User: The target is the Veg protein from Fructilactobacillus: MNLPDIKSWIKGHLGSDIKVTEQAGRKRTNEYEGVLSEVFPAVFIVDLESNEQPAQASFTYSKILTEDIEVTFINKD
The starting antibody Fv, numbered sequentially along each chain, is: VH: EVKLLESGGGLVKPGGSLKLSCTASGIDISKQRMSWVRQIPEKRLEWVASIFIRGRTYYPDSVAGRFTISRDNVRNILYLQMSSLRSEDTALYYCARGLALDYWGQGTLVTVSS VL: DIVMTQAAFSNPVTLGTSASISCRSTKSLLLNNGYTFLYWYLQKPGQSPQLLIYQGDDQESGVPNRFSSSGSGTDFTLRISRVEAEDVGVYYCAQSAQLPYTFGGGTKLEIK

Here is the predicted structure of the unmutated complex.
Amino acid sequence: MNLPDIKSWIKGHLGSDIKVTEQAGRKRTNEYEGVLSEVFPAVFIVDLESNEQPAQASFTYSKILTEDIEVTFINKD
Amino acid sequence: EVKLLESGGGLVKPGGSLKLSCTASGIDISKQRMSWVRQIPEKRLEWVASIFIRGRTYYPDSVAGRFTISRDNVRNILYLQMSSLRSEDTALYYCARGLALDYWGQGTLVTVSS
Amino acid sequence: DIVMTQAAFSNPVTLGTSASISCRSTKSLLLNNGYTFLYWYLQKPGQSPQLLIYQGDDQESGVPNRFSSSGSGTDFTLRISRVEAEDVGVYYCAQSAQLPYTFGGGTKLEIK
């Protein structure tokens, strides 16, 4: 996929449950699970909801293109 | 085209209650954060409530326990139930969309006075 | 609470010249992955606030490119090149890095 296709794909899932796996080093990954809550022109935001303090993480679309992150939309039905 | 329209403001006595509405079109409020922000007469802005996509709500200490944000996803209407109102709650109340508050309504005025 | 501080007035500017508006936070707004949860809004006379800049330096759709933001951590500057009469209003900075979400007191842009 090219960058416009990636942006369109992410935008189409606004409000969906999402998992992001980020490469953090040669053998390390970080995993983020939550809801796709914002789609900005350069970044998208994942809500990592908690009971007391909401947490959020941001990711650039270009990191999907370079495969520095992997995005999966989760259907829990 | 996104439109947000607040209503339900008015004059109320201290200790009273009021329910504000925000009618939304051009967006689905169930798929984004929605917030209430108030503007105190000397132009100060204060966040007063948010409802997140999965329905969790958050408030500052100044209104916690007195204000309740809710929504009707079928009618696409956001609400703010205000109770135990105080004179310092006098403000213009806006609804706004998203984390960045990229769309605002025109506001509805709440006046709390004896 | 994170306190956002702005001067109440900018230095008066002549139409067509540049203006700068400063904002300071009491805590770093830099979060995970290096992104900053800072926003700039303009409230024109008689209107609701409108978003100009989000994430510290990204422009909202339809905002002229003569608006730009810079800074990091706790010190931020909104720059307006070639100031126009329609830029008159109060400029607010805001943060969403932690609860409660907070706004600066606003800076009124003055034109000579």
């Amino acid at each position: 996929m090219n960058l416009p296709d990636i942006k369109s794909w992410i935008k189409g899932h606004l409000g969906s449950d999402i998992k992001v796996t980020e490469q953090a080093g040669r053998k390390r990954t970080n995993e983020y699970e939550g809801v796709l809550s914002e789609v900005f022109p350069a970044v998208f935001i994942v809500d990592l909801e908690s009971n007391e303090q909401p947490a959020q993480a941001s990711f650039t679309y270009s990191k999907i293109l370079t495969e520095d992150i992997e995005v999966t939309f989760i259907n829990k039905d | 085209e996104v439109k947000l329209l607040e209503s339900g403001g008015g004059l109320v006595k201290p200790g009273g209650s009021l329910k504000l509405s925000c009618t939304a079109s051009g967006i689905d409020i169930s798929k984004q954060r929605m917030s209430w922000v108030r503007q105190i007469p000397e132009k100060r802005l204060e966040w007063v409530a948010s409802i997140f996509i999965r329905g969790r709500t958050y408030y500052p200490d100044s209104v916690a326990g007195r204000f309740t944000i809710s929504r009707d996803n079928v009618r696409n209407i956001l609400y703010l139930q205000m109770s135990s109102l105080r004179s310092e709650d006098t403000a213009l109340y806006y609804c706004a969309r998203g984390l960045a508050l990229d769309y605002w309504g025109q506001g509805t005025l709440v006046t709390v006075s004896s | 609470d994170i306190v956002m501080t702005q001067a109440a007035f900018s230095n008066p500017v002549t139409l067509g010249t540049s203006a700068s508006i400063s904002c300071r936070s009491t805590k770093s707004l830099l979060l995970n992955n290096g992104y900053t949860f800072l926003y700039w809004y303009l409230q024109k006379p008689g209107q609701s606030p409108q978003l100009l800049i989000y994430q510290g330096d990204d422009q909202e759709s339809g905002v002229p490119n003569r608006f730009s933001s810079s800074g990091s951590g706790t010190d931020f500057t909104l720059r307006i090149s070639r100031v126009e009469a329609e830029d008159v209003g109060v400029y607010y900075c805001a943060q969403s890095a932690q609860l409660p979400y907070t706004f600066g007191g606003g800076t009124k842009l003055e034109i000579k």

Model: All structures and effects here are computed, by comparing predicted interfaces, rather than measured.

User: Heavy-chain Phe52 in CDR-H2 rests against target Asp47 and Pro54, and light-chain framework Tyr54 against target Phe40 and Pro41. Would F52T with Y54V make a stronger or weaker binder?

Model: Weaker, as predicted, and no reliable complex emerges. Both small side chains probably cover too little of the surface the rings occupied. The starting design remains the baseline.

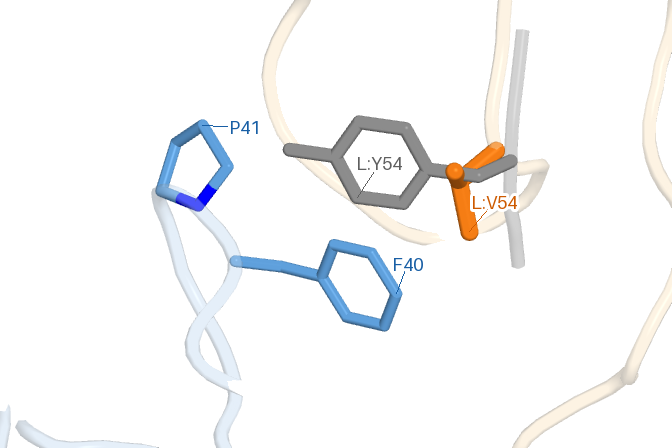
Light-chain Y54V near Phe40 and Pro41, with the old side chain gray, the new one orange and target residues blue. Each close-up shows one of several predicted models, with close polar atoms joined by dashes; some don't hold up in repeat predictions, and the text doesn't count them.

User: Heavy-chain Arg33 in CDR-H1 forms a salt bridge with target Asp47. Does R33S, with light-chain Y54L, render the binder less effective?

Model: Yes, less effective in the prediction, with no dependable pose. Serine cannot supply the charge, nor leucine the flat ring; either loss could be responsible.

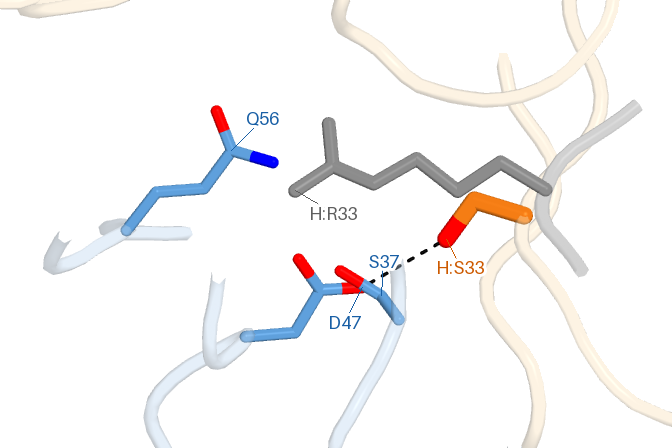
Heavy-chain R33S near target Ser37, Asp47 and Gln56.

User: In light-chain CDR-L1, Asn32 grazes target Tyr32, Ala57 and Ser58, while Asn33 hydrogen-bonds to the Ser58 backbone. Predict the outcome of N32D with N33D.

Model: Complex formation is predicted to be about unaffected, so the baseline stays. Asp32 has no consistent contact, while Asp33 lies against Ser58 and pairs with target Lys63. That salt bridge may simply offset the lost hydrogen bond.

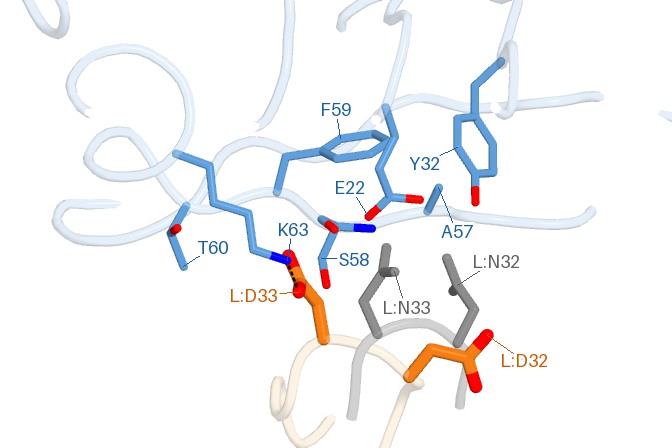
Light-chain N32D and N33D near target Tyr32, Ser58 and Lys63.

User: Light-chain Asp58 in CDR-L2 skims target Ala42. If you tried D58L with heavy-chain F52R, replacing the ring on Asp47 and Pro54, what would you anticipate?

Model: A predicted decline, without a credible pose. Arginine might complement Asp47, but plausibly fits proline less well than a ring does. Leu58's share is unknown.

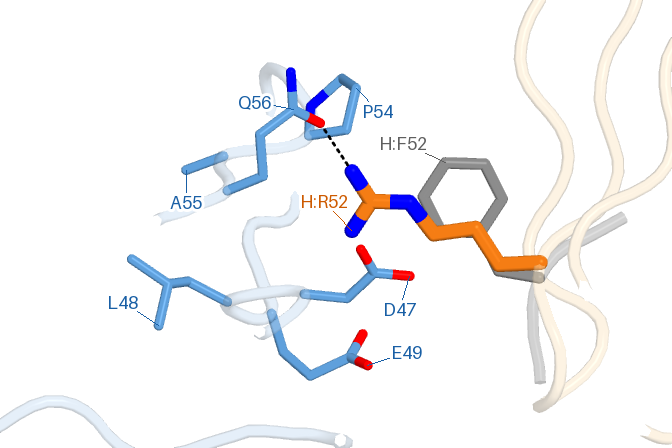
Heavy-chain F52R near target Asp47 and Pro54.

User: Heavy-chain Tyr58 in CDR-H2 touches target Pro54 and hydrogen-bonds to the Ser50 backbone. Heavy-chain Leu99 in CDR-H3 contacts target Ile45 and Glu38, bonding to the latter through its own backbone. Quick check on Y58S with L99Y: gain, loss, or wash?

Model: A large predicted loss, with no trustworthy pose. Serine probably leaves Pro54 less covered, and tyrosine may crowd the approach to Glu38.

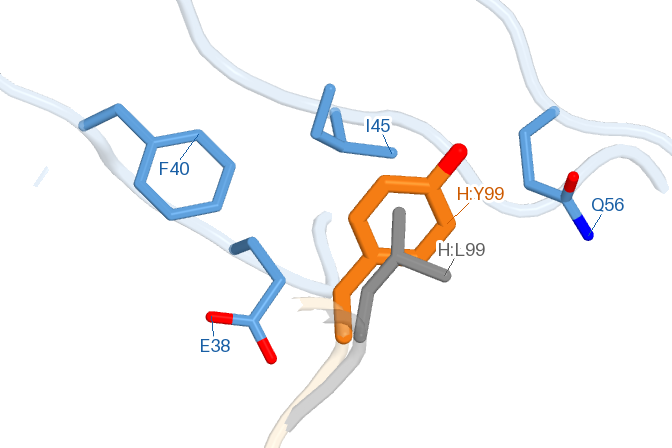
Heavy-chain L99Y near target Glu38, Phe40 and Ile45.

User: Heavy-chain Arg54 in CDR-H2 pairs with target Asp17, hydrogen-bonds to the Gly34 backbone and touches Val35 and Glu49. Light-chain Ser96 in CDR-L3 brushes target Gln56. Would R54H with S96L be stronger or weaker?

Model: Weaker in the model, which finds no settled complex. Histidine is shorter and mostly neutral, so it likely loses the salt bridge; leucine may also be too bulky.

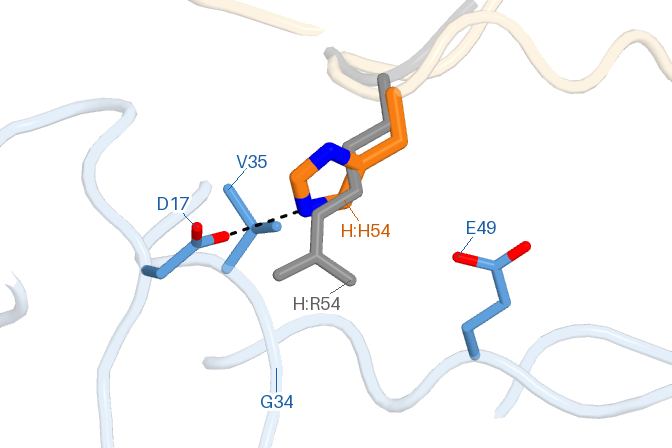
Heavy-chain R54H near target Asp17, Gly34 and Val35.

User: Light-chain Phe37 in CDR-L1 lies against target Ile45 and Gln56, and light-chain Leu99 in CDR-L3 against Gln53 and Pro54. Does F37Y with L99V make the binder less effective?

Model: No, it is predicted to be far more effective, and becomes the baseline. Tyr37 keeps Gln56 but leaves Ile45. Val99 keeps Pro54 and adds a backbone hydrogen bond to Gln53, while heavy-chain Arg33 gains a salt bridge with target Glu38. The smaller valine may let the interface settle closer, though neither substitution is tested alone.

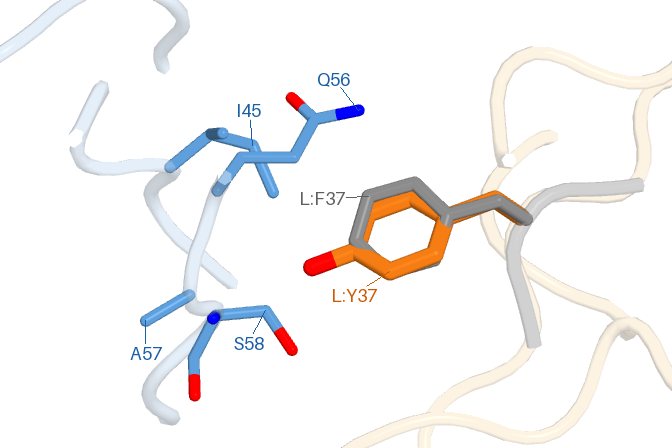
Light-chain F37Y near target Ile45, Gln56 and Ser58.

User: Light-chain Tyr39 in CDR-L1 only just reaches target Glu38, and heavy-chain Phe52 still covers Asp47 and Pro54. Predict the outcome of Y39L with F52I.

Model: Complex formation is predicted to be strongly disfavoured, with no reliable pose. Both replacements are hydrophobic, which suggests that ring shape matters at one or both positions.

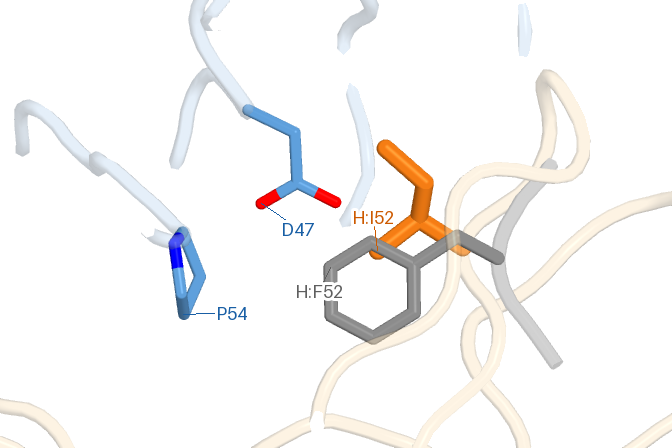
Heavy-chain F52I near target Asp47 and Pro54.

User: Light-chain Asn32 now grazes target Gln56, Ala57 and Ser58, and light-chain Gln98 in CDR-L3 grazes Gln53. What would you anticipate from N32D with Q98E?

Model: A predicted decline. Asp32 makes no lasting contact, and Glu98 remains marginal. Two unpartnered negative charges may be costly near this acidic surface, but the contacts don't establish that.

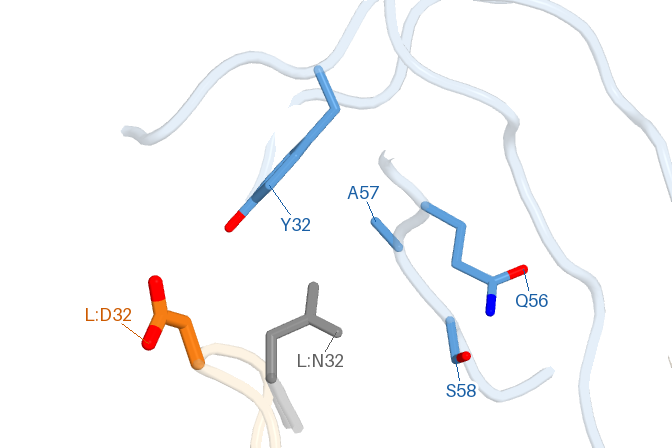
Light-chain N32D near target Gln56, Ala57 and Ser58.

User: Heavy-chain Arg56 in CDR-H2 hydrogen-bonds to the backbone of target Ser50 and Asn51. Light-chain Ser96 now bonds through its backbone to target Gln56. R56N with S96T: gain, loss, or wash?

Model: A predicted loss. Thr96 keeps its bond, but Asn56 hardly reaches Ser50, and heavy-chain Arg33 loses Glu38. Asparagine seems too short to hold this target loop.

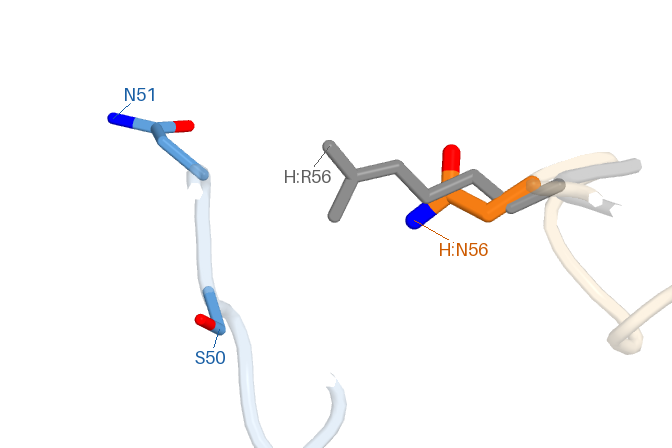
Heavy-chain R56N near target Ser50 and Asn51.

User: At those loop hydrogen bonds and the faint Glu38 contact, would heavy-chain R56Y with light-chain Y39K give a stronger or weaker binder?

Model: Much weaker, by prediction, with no convincing pose. Tyrosine lacks arginine's multiple hydrogen-bond donors, and any attraction between Lys39 and Glu38 apparently fails to compensate.

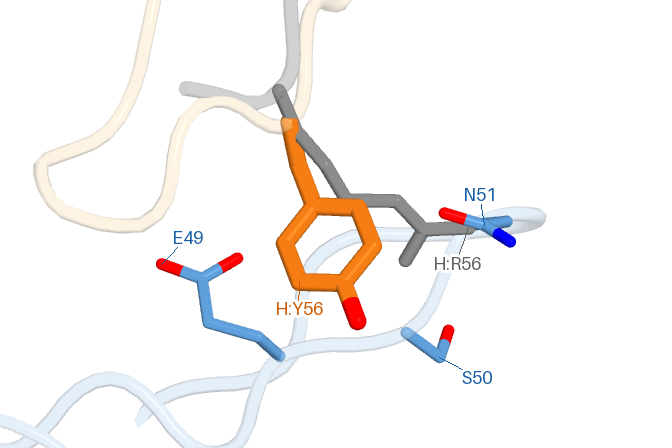
Heavy-chain R56Y near target Glu49, Ser50 and Asn51.

User: Does heavy-chain F52D, at the Asp47 and Pro54 contact, with light-chain Y39F beside Glu38, render the binder less effective?

Model: Yes, far less in the model, and no dependable complex appears. Y39F removes only a hydroxyl, so the likelier cause is F52D, which gives up the ring and puts a negative charge near Asp47.

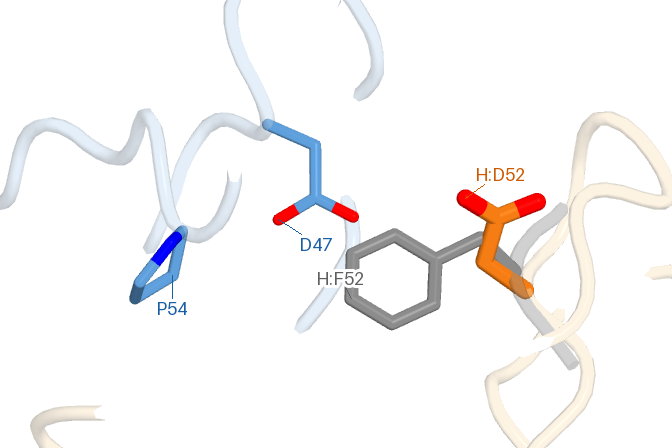
Heavy-chain F52D near target Asp47 and Pro54.

User: Light-chain Tyr37 rests on target Gln56. Light-chain Tyr54 covers target Phe40 and Pro41, and now hydrogen-bonds to the Ala42 backbone. Predict the outcome of Y37S with Y54D.

Model: Complex formation is predicted to be disfavoured. Ser37 only grazes Gln56, Asp54 only grazes Phe40 and Pro41, and heavy-chain Arg33 loses Glu38. Short polar groups probably cannot fill the space the rings leave.

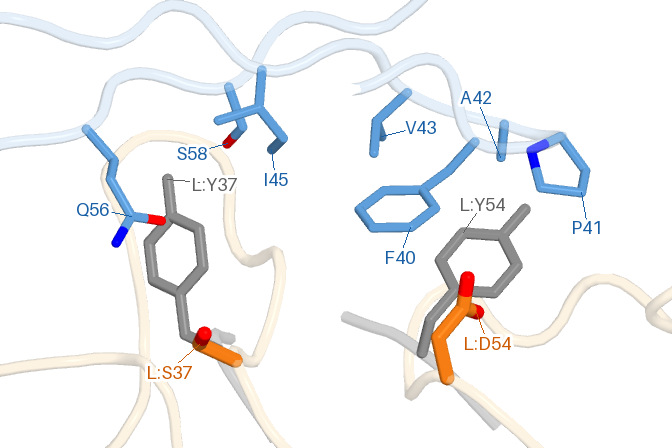
Light-chain Y37S and Y54D near target Phe40, Pro41 and Gln56.

User: If you tried light-chain Y39Q beside Glu38, with Y54R at that Phe40 to Ala42 patch, what would you anticipate?

Model: A predicted decline. Gln39 has no stable contact, and Arg54 keeps only Phe40. Heavy-chain Arg33 again loses Glu38. Length alone seems a poor replacement for tyrosine's flat face.

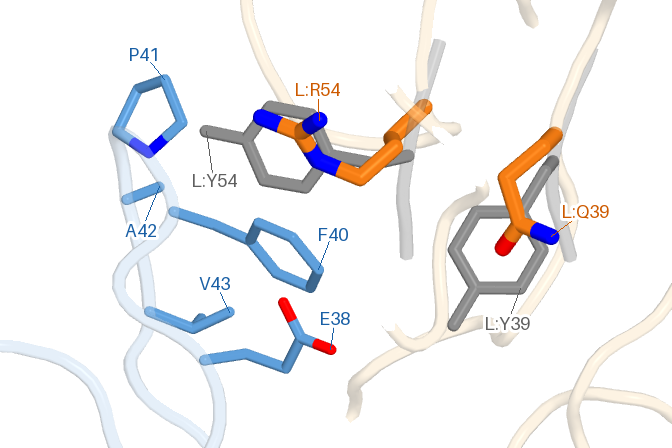
Light-chain Y39Q and Y54R near target Glu38, Phe40 and Pro41.

User: Heavy-chain Tyr58 now touches just target Pro54, and light-chain Leu31 in CDR-L1 has no regular contact. Y58W with L31N: gain, loss, or wash?

Model: A predicted gain, and both join the baseline. Trp58 spreads across target Glu52, Gln53 and Pro54, while Asn31 lightly meets Gln56. The broader ring plausibly helps by covering more of the loop, though Asn31 may contribute.

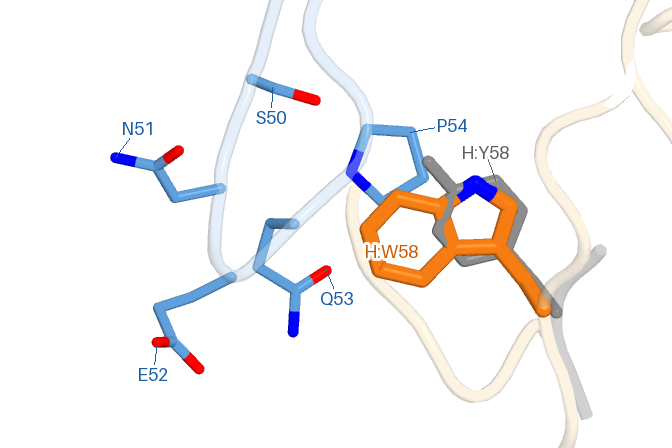
Heavy-chain Y58W near target Glu52, Gln53 and Pro54.

User: Heavy-chain Ile53 in CDR-H2 sits against target Gly15, Val35 and Ser37. Light-chain Gln55 in CDR-L2 skims target Val43. Would I53L with Q55M be stronger or weaker?

Model: Weaker, as modelled. Leu53 keeps the same partners and Met55 reaches target Phe40, so the contacts don't explain the decline.

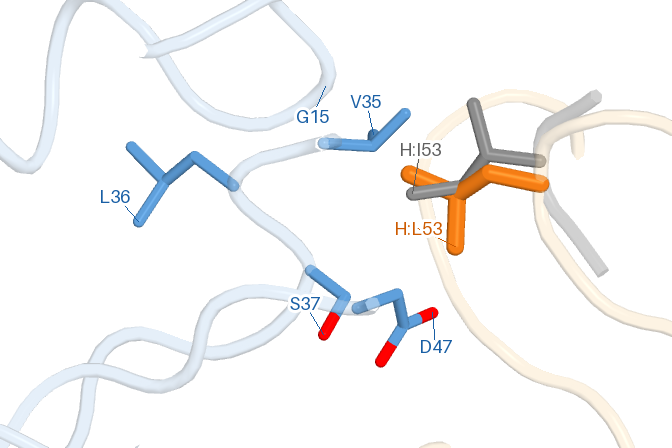
Heavy-chain I53L near target Gly15, Val35 and Ser37.

User: In this baseline, heavy-chain Arg33 lies against and pairs with target Asp47, and light-chain Tyr54 holds Phe40, Pro41 and Ala42. Does R33L with Y54I make the binder less effective?

Model: Yes, it is predicted to be far less effective. Leu33 merely brushes Glu38, and Ile54 retains only Phe40. Light-chain Asp57 picks up Pro41 and Ala42, but that apparently cannot repay the lost salt bridge and ring.

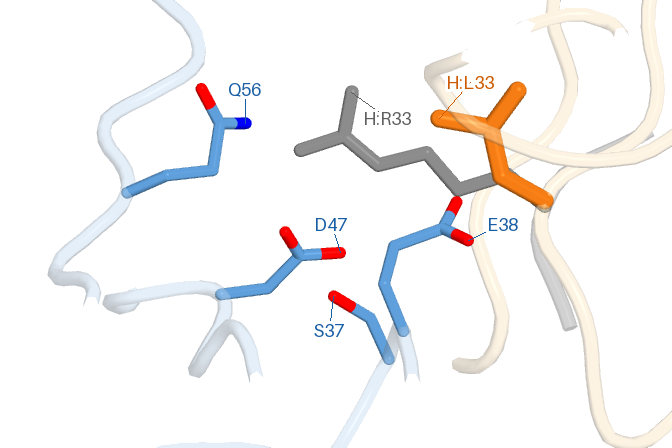
Heavy-chain R33L near target Glu38 and Asp47.

User: Heavy-chain Leu99 bonds through its backbone to target Glu38, and light-chain Asn33 now only grazes target Tyr32, Ala57 and Ser58. Predict the outcome of L99I with N33D.

Model: Complex formation is predicted to be favoured, and both are kept. Ile99 preserves its bond, while Asp33 rests on Ala57 and hydrogen-bonds to the Ser58 backbone. Light-chain Asn31 and Tyr37 gain hydrogen bonds to Gln56 and Ser58, respectively. CDR-L1 seems better seated along this strand, but N33D was also part of a neutral step, so its own contribution is uncertain.

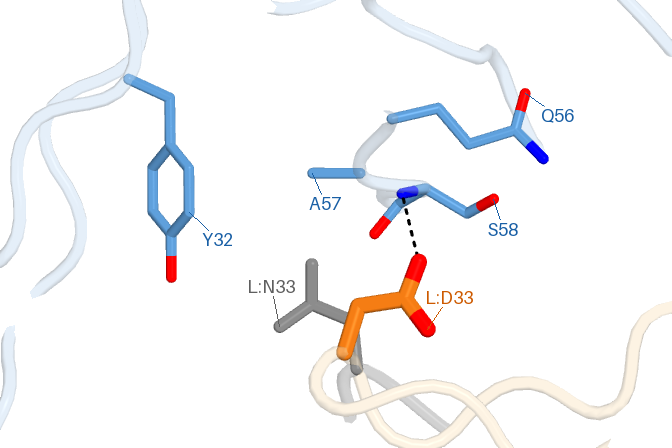
Light-chain N33D near target Gln56, Ala57 and Ser58.

User: Which design is best overall?

Model: This last baseline, predicted to bind far better than the start. It carries heavy-chain Y58W and L99I, and light-chain L31N, N33D, F37Y and L99V: VH: EVKLLESGGGLVKPGGSLKLSCTASGIDISKQRMSWVRQIPEKRLEWVASIFIRGRTWYPDSVAGRFTISRDNVRNILYLQMSSLRSEDTALYYCARGIALDYWGQGTLVTVSS VL: DIVMTQAAFSNPVTLGTSASISCRSTKSLLNNDGYTYLYWYLQKPGQSPQLLIYQGDDQESGVPNRFSSSGSGTDFTLRISRVEAEDVGVYYCAQSAQVPYTFGGGTKLEIK

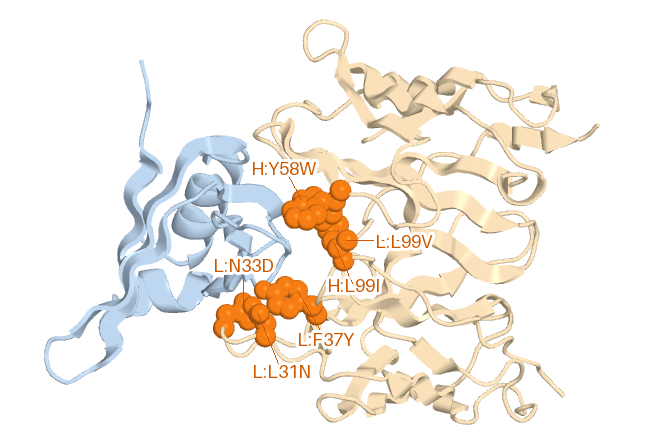
The final complex, with the target pale blue, the binder pale orange and side chains that differ from the start as orange spheres.

User: What does this target want from a binder?

Model: The predictions favour long, positive side chains facing its acidic and polar groups: heavy-chain Arg33 at target Glu38 and Asp47, Arg54 at Asp17, and Arg56 at the Ser50 and Asn51 backbone. They favour aromatic rings over its prolines, with heavy-chain Phe52 and Trp58 on Pro54, and light-chain Tyr54 on Phe40 and Pro41.

Compact branched residues suit heavy-chain 53, against target Val35, and position 99 of both chains, whose backbones bond to Glu38 and Gln53. Light-chain Asn31, Asp33 and Tyr37 provide hydrogen bonds along target Gln56 to Ser58.

The predictions argue against replacing those arginines, trading those rings for nonaromatic residues, or adding negative charge without a partner. Light-chain Tyr39 also seems worth keeping despite its faint contact. Because every step pairs two substitutions, these preferences for single positions remain inferences.